The starting design is a 116-residue nanobody directed at the Plasmodium 60S ribosomal protein L17, or possibly one domain of it. Residues are numbered sequentially along each chain, not by an antibody scheme.

Target sequence: MYNGAKGAGVDLRVHFKNTYEAARAIRRMKLLEAKKYLNDVIEKKRCVPFRKYNGGVGRTNQAKEFNHTQGRWPAKSCKFLLNILDNVQANAEVNIYMK

Starting nanobody: QVQLVESGGGLVQPGGRLRLSCAASGFTGLIIQVQWYRQSPGTERELVAAIRILDGETDYGDSVKGRFTISRDNAKTTVYLEMNSLKPEDTATYYCSALGLPDDYWGRGTQVTVSS

The two are predicted to dock like this:
Amino acid sequence: MYNGAKGAGVDLRVHFKNTYEAARAIRRMKLLEAKKYLNDVIEKKRCVPFRKYNGGVGRTNQAKEFNHTQGRWPAKSCKFLLNILDNVQANAEVNIYMK
Amino acid sequence: QVQLVESGGGLVQPGGRLRLSCAASGFTGLIIQVQWYRQSPGTERELVAAIRILDGETDYGDSVKGRFTISRDNAKTTVYLEMNSLKPEDTATYYCSALGLPDDYWGRGTQVTVSS
Repeated sequence: MYNGAKGAGVDLRVHFKNTYEAARAIRRMKLLEAKKYLNDVIEKKRCVPFRKYNGGVGRTNQAKEFNHTQGRWPAKSCKFLLNILDNVQANAEVNIYMK
Repeated sequence: QVQLVESGGGLVQPGGRLRLSCAASGFTGLIIQVQWYRQSPGTERELVAAIRILDGETDYGDSVKGRFTISRDNAKTTVYLEMNSLKPEDTATYYCSALGLPDDYWGRGTQVTVSS
């Protein structure tokens, strides 16, 4: 059975790195701003700057707003983070202070 | 203000087992995923295992797959690394790290030594 969200074990490890970079991009954003940004990334209107896991990452003019050169559009990680943000108030298992 | 504290390290014989714990205190933000890393002297830090806290999805480094298990308790304040069939090459300082919002966090590390 194909798992479209995850793929092989190598994809899982890339998924964790992509989630790291996307989370770092939104860490200082307010909740509504973060949701808009993540949707913009999914639509390739803005990128996620790749700073720590940047080996082999291409350059894009969209990284300029972050004073960086390398960026990607990790849609699966952005959708994962959006799901978290959509459920932040309903998730009693997590303490969240995004303002 | 968030502190991650590793525990459970020690000296163990080859083939033995250990359980590492990573406990968070003072936490006021969202934890997205937790990773265990290890580092031996003179080497770069190696990703050992990771877990996404909300959905429980896990991943492992190739050298530990099948021998190590990462898990979390239901209170979500502690993440564990169960280490079975330990080998001398597993000897390292083990660190837990939490990717969160607004910040990520690192523990101080716990030593695991696998020796006859």

The nanobody lies across a largely helical surface. CDR1 rests on target Leu81, Ile84, Ile96 and Tyr97, while CDR2 gathers around target Phe16 and Phe80 and reaches loop residues Leu12 and Arg13. CDR3 sets two leucines against target Tyr20, Ala23, Ile26 and Arg27, and pairs two aspartates with target Arg24 and Arg27. All structures and binding outcomes here are computational predictions, not measurements. Mutations always refer to the binder.

## Candidate 1: G29L/L30I

In CDR1, Gly29 grazes target Asn95 and Tyr97, and Leu30 lies against target Ile84 and Ile96. The predicted effect is neutral, so the starting design remains the current lead. Leu29 only brushes target Ile96, while Ile30 meets target Val88, Ile96 and Tyr97, apparently trading one hydrophobic fit for another.

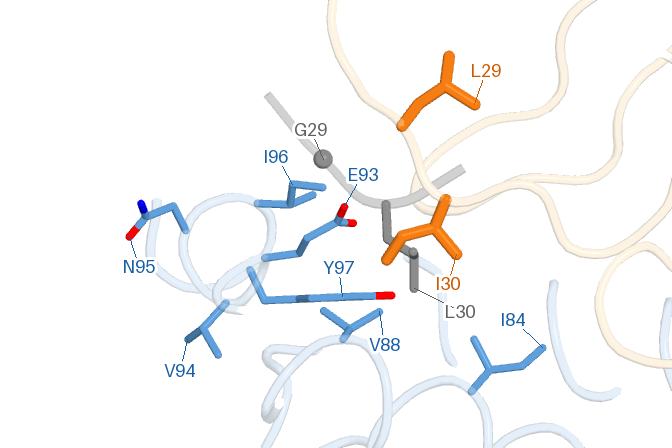
G29L/L30I near target Ile84, Val88, Ile96 and Tyr97, with old side chains gray, new ones orange and target residues blue. Here and below, any dashes link polar atoms that lie close in one sampled model; the text follows the consensus of the predictions, so the two can differ.

## Candidate 2: D55W/L101W

Asp55 in CDR2 touches target Phe80, and Leu101 in CDR3 sits against target Ala23, Ile26 and Arg27. The pair is computed to be strongly unfavorable and is dropped. No reliable binding geometry emerges; either bulky indole may be too large for its site.

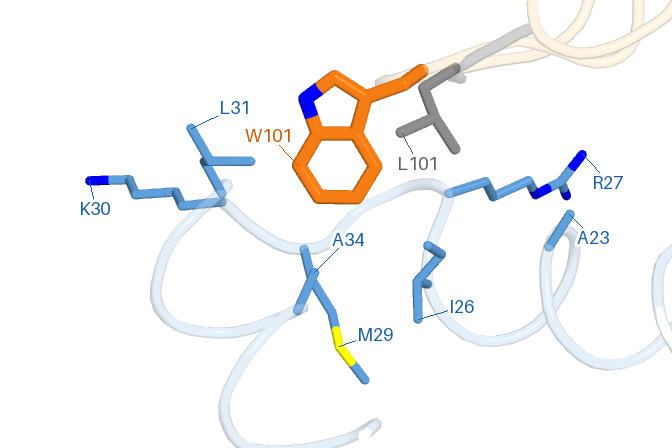
L101W beside target Ala23, Ile26 and Arg27.

## Candidate 3: L30P/L99I

Leu30 contacts target Ile84 and Ile96, while Leu99 in CDR3 covers target Tyr20 and Ala23. The computed outcome is essentially unchanged, and the current lead stands. In a shifted pose, Pro30 meets target Ile84 and Val88, and Ile99 keeps only Tyr20. A new salt bridge from binder Asp103 to target Arg28 may offset the lost packing.

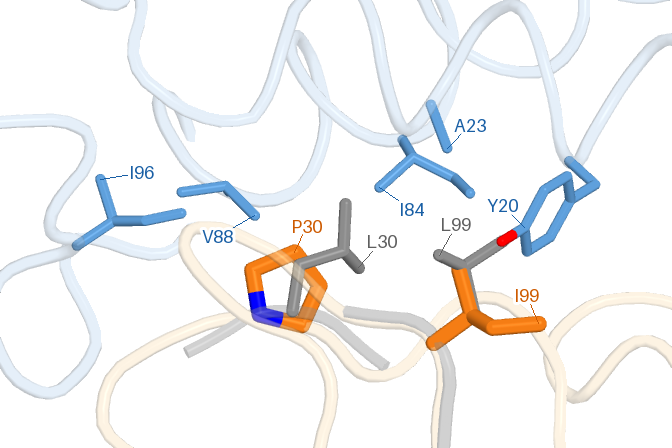
L30P/L99I with target Tyr20, Ala23, Ile84, Val88 and Ile96, the old binder superposed on the new pose.

## Candidate 4: I51V/D59E

In CDR2, Ile51 skims target Phe16. Asp59 lies against target Leu12, Arg13 and Phe16 and hydrogen-bonds to the Arg13 backbone. The predicted effect is negative, and neither mutation is kept. The placement becomes uncertain. Glutamate retains the charge, but its extra length could spoil the backbone bond.

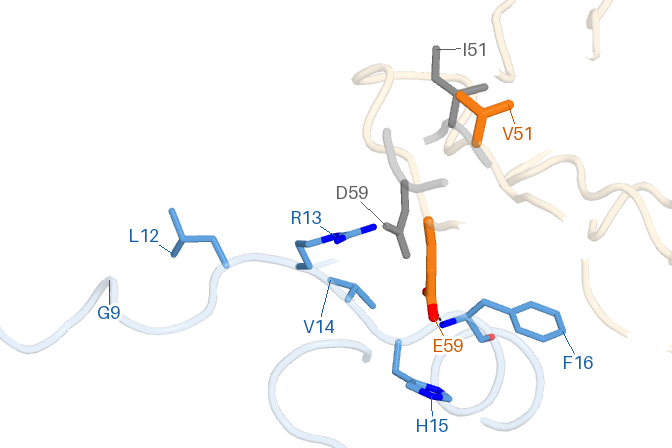
I51V/D59E near target Leu12, Arg13 and Phe16.

## Candidate 5: F27W/P102D

Phe27 in CDR1 has no persistent target contact, and Pro102 in CDR3 grazes target Arg27. This candidate is computed to be favorable and becomes the current lead.

Trp27 reaches target Val94, Ile96 and Tyr97, and Asp102 also meets Tyr97. As the pose shifts, target Arg27 gains a backbone hydrogen bond with binder Gly100 and a salt bridge with binder Asp104. Binder Leu30 leaves target Ile84, and binder Leu101 leaves Arg27. Both the larger ring and the CDR3 rearrangement may contribute.

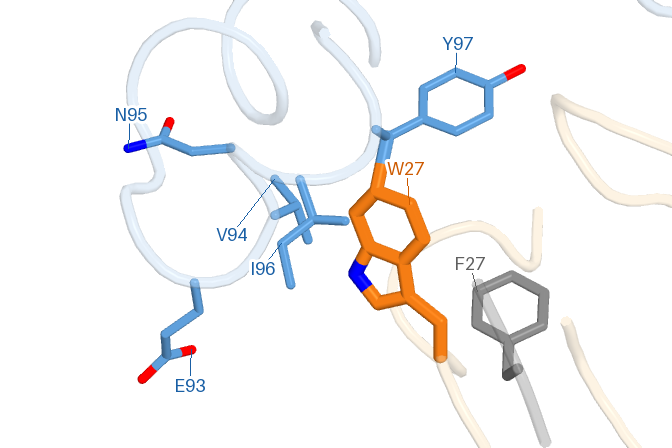
F27W beside target Val94, Ile96 and Tyr97.

## Candidate 6: A50S/D55N

In CDR2, Ala50 rests on target Phe16, and Asp55 now only brushes target Phe80. The predicted effect is strongly negative, so both mutations are discarded. The complex cannot be modelled with confidence. A hydroxyl beside the Phe16 ring or the loss of negative charge might be responsible.

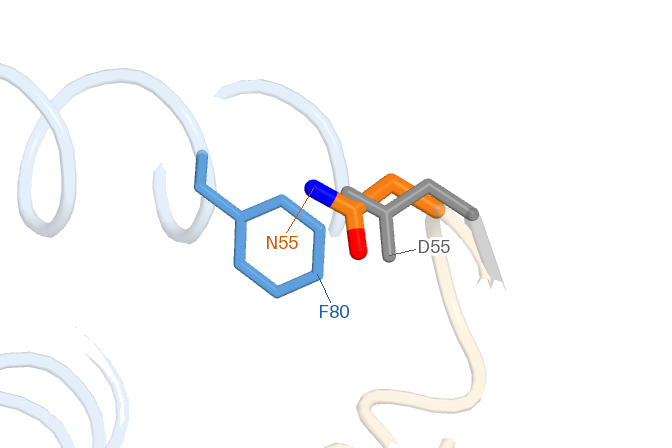
D55N near target Phe80, with the variant superposed on the earlier pose.

## Candidate 7: R52L/E57D

Arg52 in CDR2 lies along target Phe16 and Phe80 and hydrogen-bonds to target Thr19; nearby Glu57 touches Phe16. The predicted effect is positive, making this the current lead.

Leu52 nestles against target His15, Phe16 and Phe80, and Asp57 forms a salt bridge with target Arg13, although binder Gln33 loses Phe16. Leucine plausibly suits the aromatic cluster, and the shorter acid seems better placed to meet the arginine.

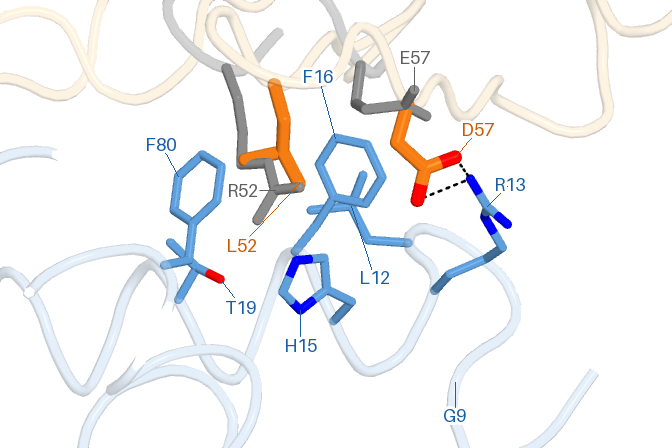
R52L/E57D among target Arg13, His15, Phe16, Thr19 and Phe80.

## Candidate 8: G29V/D104Y

Gly29 lightly touches target Ile84, Val88 and Glu93, while Asp104 in CDR3 forms salt bridges with target Arg24 and Arg27. Together the mutations are computed to be highly unfavorable and are not retained. No dependable pose results. Tyrosine cannot supply the salt bridges, a likely cost, though valine may also constrain CDR1.

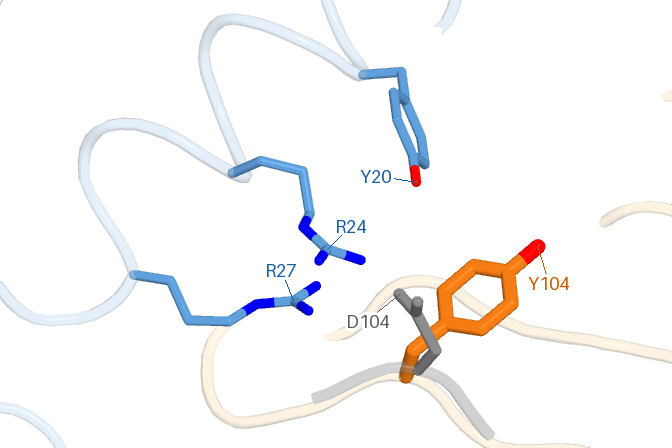
D104Y near target Tyr20, Arg24 and Arg27, with the variant superposed on the earlier pose.

## Candidate 9: D57N/D104E

Asp57 pairs with target Arg13, and Asp104 with target Arg24 and Arg27. The predicted effect is large and negative; the current lead is unchanged.

Asn57 has no lasting contact. Glu104 keeps target Arg24 and hydrogen-bonds to Tyr20, but misses Arg27. The shifted pose also separates binder Trp27, Leu52 and Thr58 from target Ile96, His15 and Arg13, respectively. Charge at 57 and side-chain length at 104 may both matter.

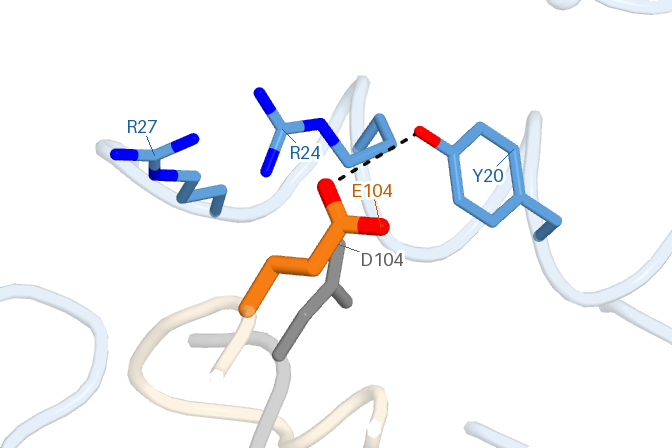
D104E with target Tyr20, Arg24 and Arg27.

## Candidate 10: T58N/D59R

Thr58 makes a backbone hydrogen bond with target Arg13, whose backbone also bonds to Asp59. This pair is computed to be very unfavorable and is set aside.

The pose moves, leaving Asn58 grazing target Gly4 and Ala5, and Arg59 against target Leu12 and His15. Both hydrogen bonds disappear, along with binder Asp57's salt bridge and some hydrophobic packing. A positive charge near target Arg13 is a plausible cause.

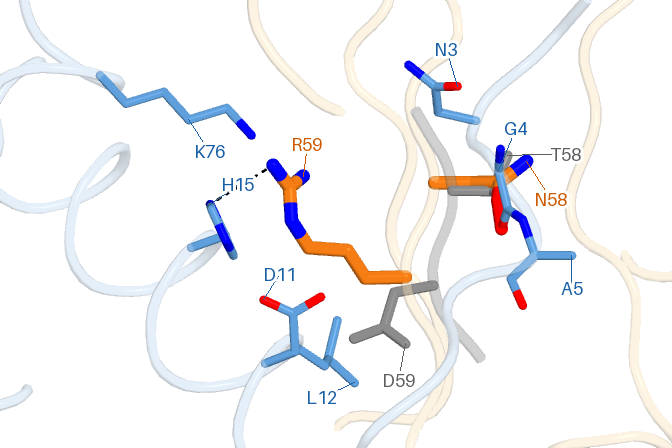
T58N/D59R near target Gly4, Ala5, Leu12 and His15.

## Candidate 11: Q33H/D103Y

Gln33 in CDR1 skims target Phe16 and Thr19, and Asp103 in CDR3 skims target Arg27. The predicted effect is negative, and the current lead stays. His33 settles on target Phe16 and binder Leu101 gains contacts, but binder Asp59 loses Phe16 and binder Leu47 loses target Leu12. Tyr103 remains marginal. Removing an acid near the target's arginines may contribute, but the contacts give no clear explanation.

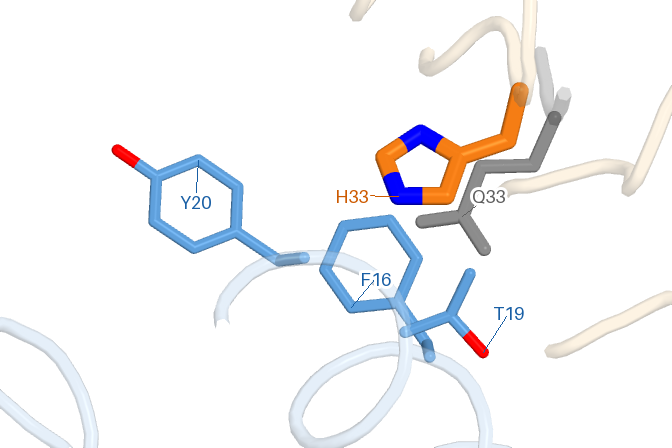
Q33H beside target Phe16, Thr19 and Tyr20.

## Candidate 12: I51L/D104W

Ile51 has slight contact with target Phe16, and Asp104 bridges target Arg24 and Arg27. The combination is computed to be strongly unfavorable and goes no further. Its binding mode is unresolved, consistent with a bulky neutral ring replacing a well-placed acid, although Leu51 may share the blame.

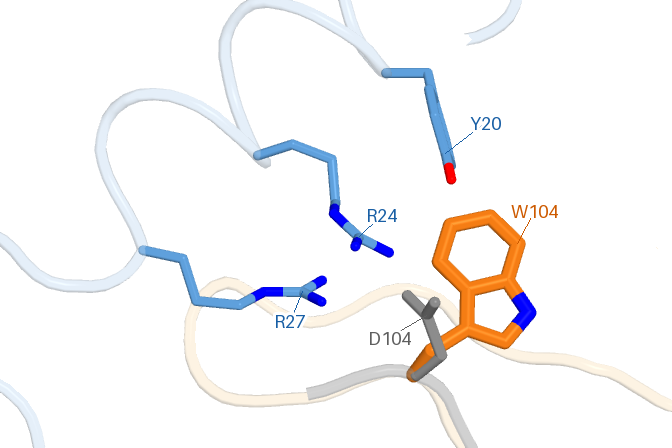
D104W near target Tyr20, Arg24 and Arg27, with the variant superposed on the earlier pose.

## Candidate 13: L54A/G100A

Leu54 in CDR2 contacts target Phe80 and Ile84, and Gly100 in CDR3 makes a backbone hydrogen bond with target Arg27. The mutations are computed to be favorable and are carried forward as the current lead.

Ala54 keeps only Phe80, and Ala100 preserves the hydrogen bond. Binder Leu30 gains target Val88, and binder Gln33 regains target Phe16. Less bulk at 54 may let CDR1 settle closer, while alanine at 100 may stiffen CDR3.

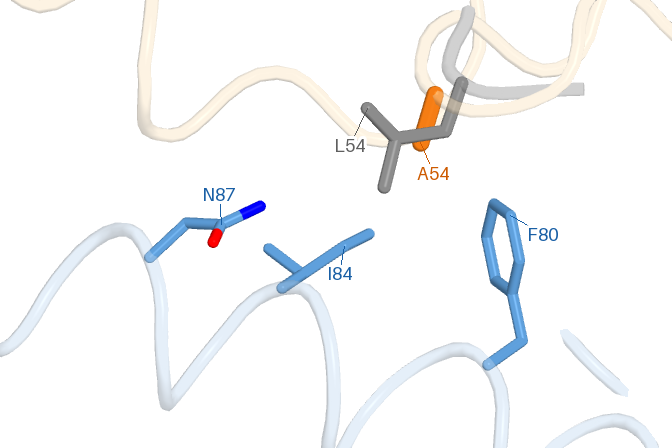
L54A beside target Phe80, Ile84 and Asn87.

## Candidate 14: I32V/D55Y

Ile32 in CDR1 sits on target Leu81 and Ile84, and Asp55 on target Phe80. Here the predicted effect is negative, and neither is adopted. Val32 adds Phe80 to its contacts and Tyr55 stays on that ring, but the pose shifts. Binder Asp57 and Thr58 release target Arg13, and binder Trp27 leaves target Ile96, losses that probably outweigh the local packing.

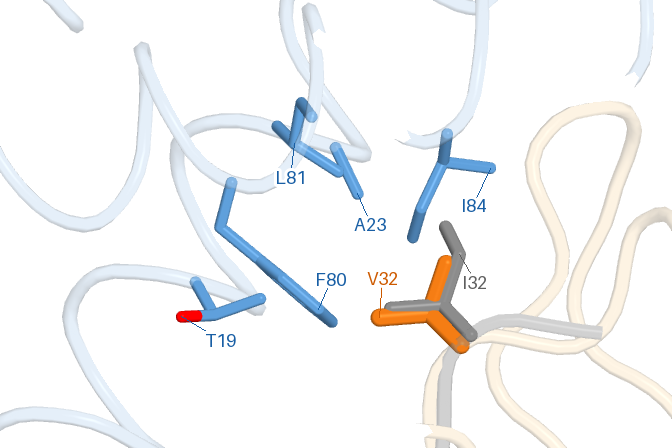
I32V among target Phe80, Leu81 and Ile84.

## Candidate 15: I51N/D104Q

Ile51 lies at the edge of target Phe16, while Asp104 pairs with target Arg24 and Arg27. The predicted effect is sharply negative, leaving the current lead in place. No trustworthy pose is found. Glutamine lacks the charge for salt bridges, and a polar residue at 51 could disturb the nanobody's own packing.

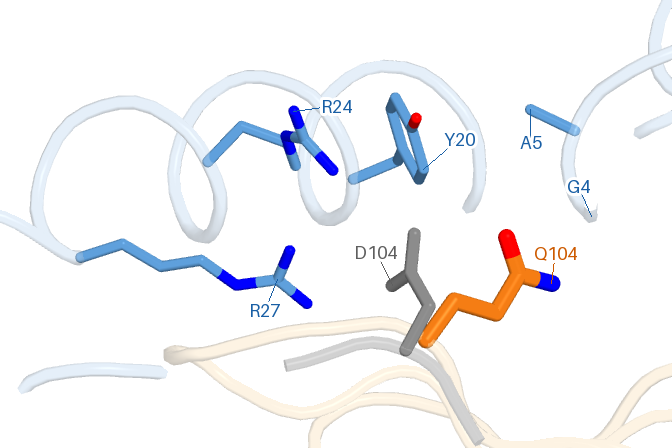
D104Q near target Tyr20, Arg24 and Arg27, with the variant superposed on the earlier pose.

## Candidate 16: I51L/A54D

Ile51 brushes target Phe16, and Ala54 touches target Phe80. This candidate is computed to be unfavorable and is not kept. Leu51 makes no consistent contact, and Asp54 remains on Phe80. CDR1 gains some packing, but binder Leu30, Asp55 and Asp57 lose target Val88, Phe80 and Arg13, respectively. Another acid beside binder Asp55 may unsettle CDR2.

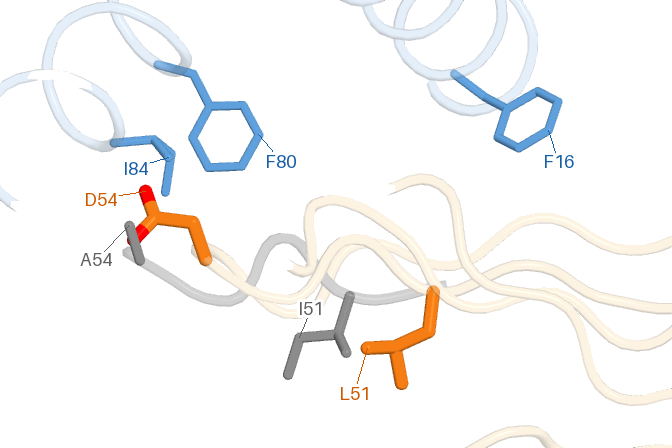
I51L/A54D near target Phe16, Phe80 and Ile84.

## Candidate 17: G29S/Q33M

Gly29 grazes target Ile84, Val88 and Glu93, and Gln33 rests on target Phe16. The predicted effect is negligible, so the current lead is retained. Ser29 stays peripheral, and Met33 keeps Phe16. Binder Leu30 gains target Val94 while binder Leu52 loses target His15, apparently an even exchange.

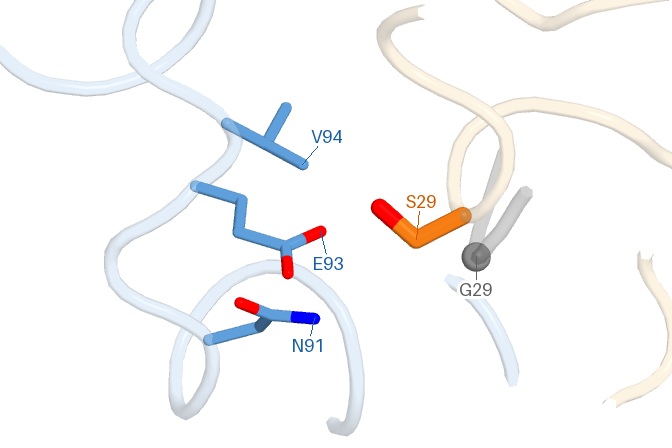
G29S near target Asn91, Glu93 and Val94.

## Candidate 18: W27F/L52D

Trp27 contacts target Ile96, and Leu52 lies against target His15, Phe16 and Phe80. The pair is computed to be unfavorable and is dropped. Phe27 still reaches Ile96, and Asp52 hydrogen-bonds to His15 while touching both phenylalanines. Binder Gln33 adds a bond to the target Phe16 backbone. Burying a carboxylate among aromatic rings may cost more than these bonds return, and the smaller ring at 27 may also count.

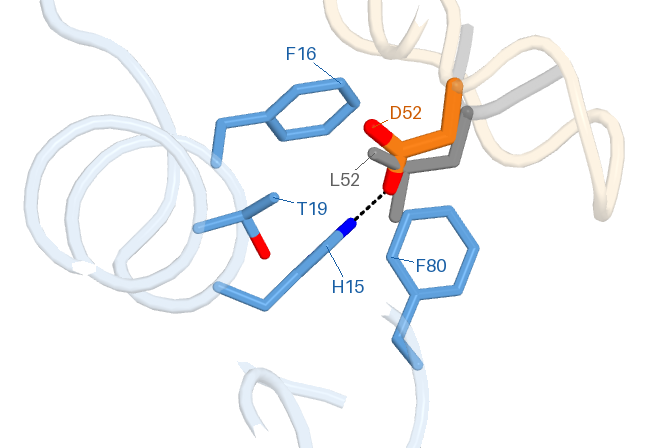
L52D among target His15, Phe16, Thr19 and Phe80.

## The final design and the target's preferences

The best design overall is candidate 13, carrying F27W/R52L/L54A/E57D/G100A/P102D. It is computed to be far more favorable than the start, with a confidently modelled interface.

Final nanobody: QVQLVESGGGLVQPGGRLRLSCAASGWTGLIIQVQWYRQSPGTERELVAAILIADGDTDYGDSVKGRFTISRDNAKTTVYLEMNSLKPEDTATYYCSALALDDDYWGRGTQVTVSS

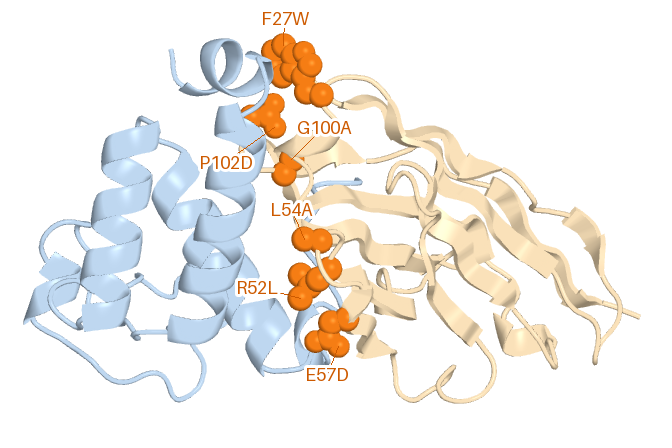
The final complex, with the target pale blue, the binder pale orange and side chains that differ from the start as orange spheres.

Because mutations came in pairs, preferences at single positions are inferences. The predictions favor a nonpolar center held between two polar anchors. Around target Phe16 and Phe80, the preferred binder has leucine at 52 and alanine at 50 and 54. Binder Trp27, Leu30, Ile32 and Leu101 cover the hydrophobic patch of target Leu81, Ile84, Leu85, Val88, Ile96 and Tyr97, and binder Leu99 covers target Tyr20 and Ala23.

Both anchors favor short acids. Target Arg13 is held by binder Asp57 and Asp59, with a backbone bond from Thr58. Target Arg24 and Arg27 pair with binder Asp104, supported by backbone bonds from Ala100 and Asp103 to Arg27.

Binder positions 29, 30, 33 and 99 tolerate some substitutions, whereas every candidate altering Ile51, Asp55, Asp59 or Asp104 is predicted to bind less well. The predictions argue against lengthening or neutralizing the anchoring aspartates, placing positive charge beside target Arg13, adding acids against the target's phenylalanines, and introducing bulky aromatics at binder positions 55, 101 or 104.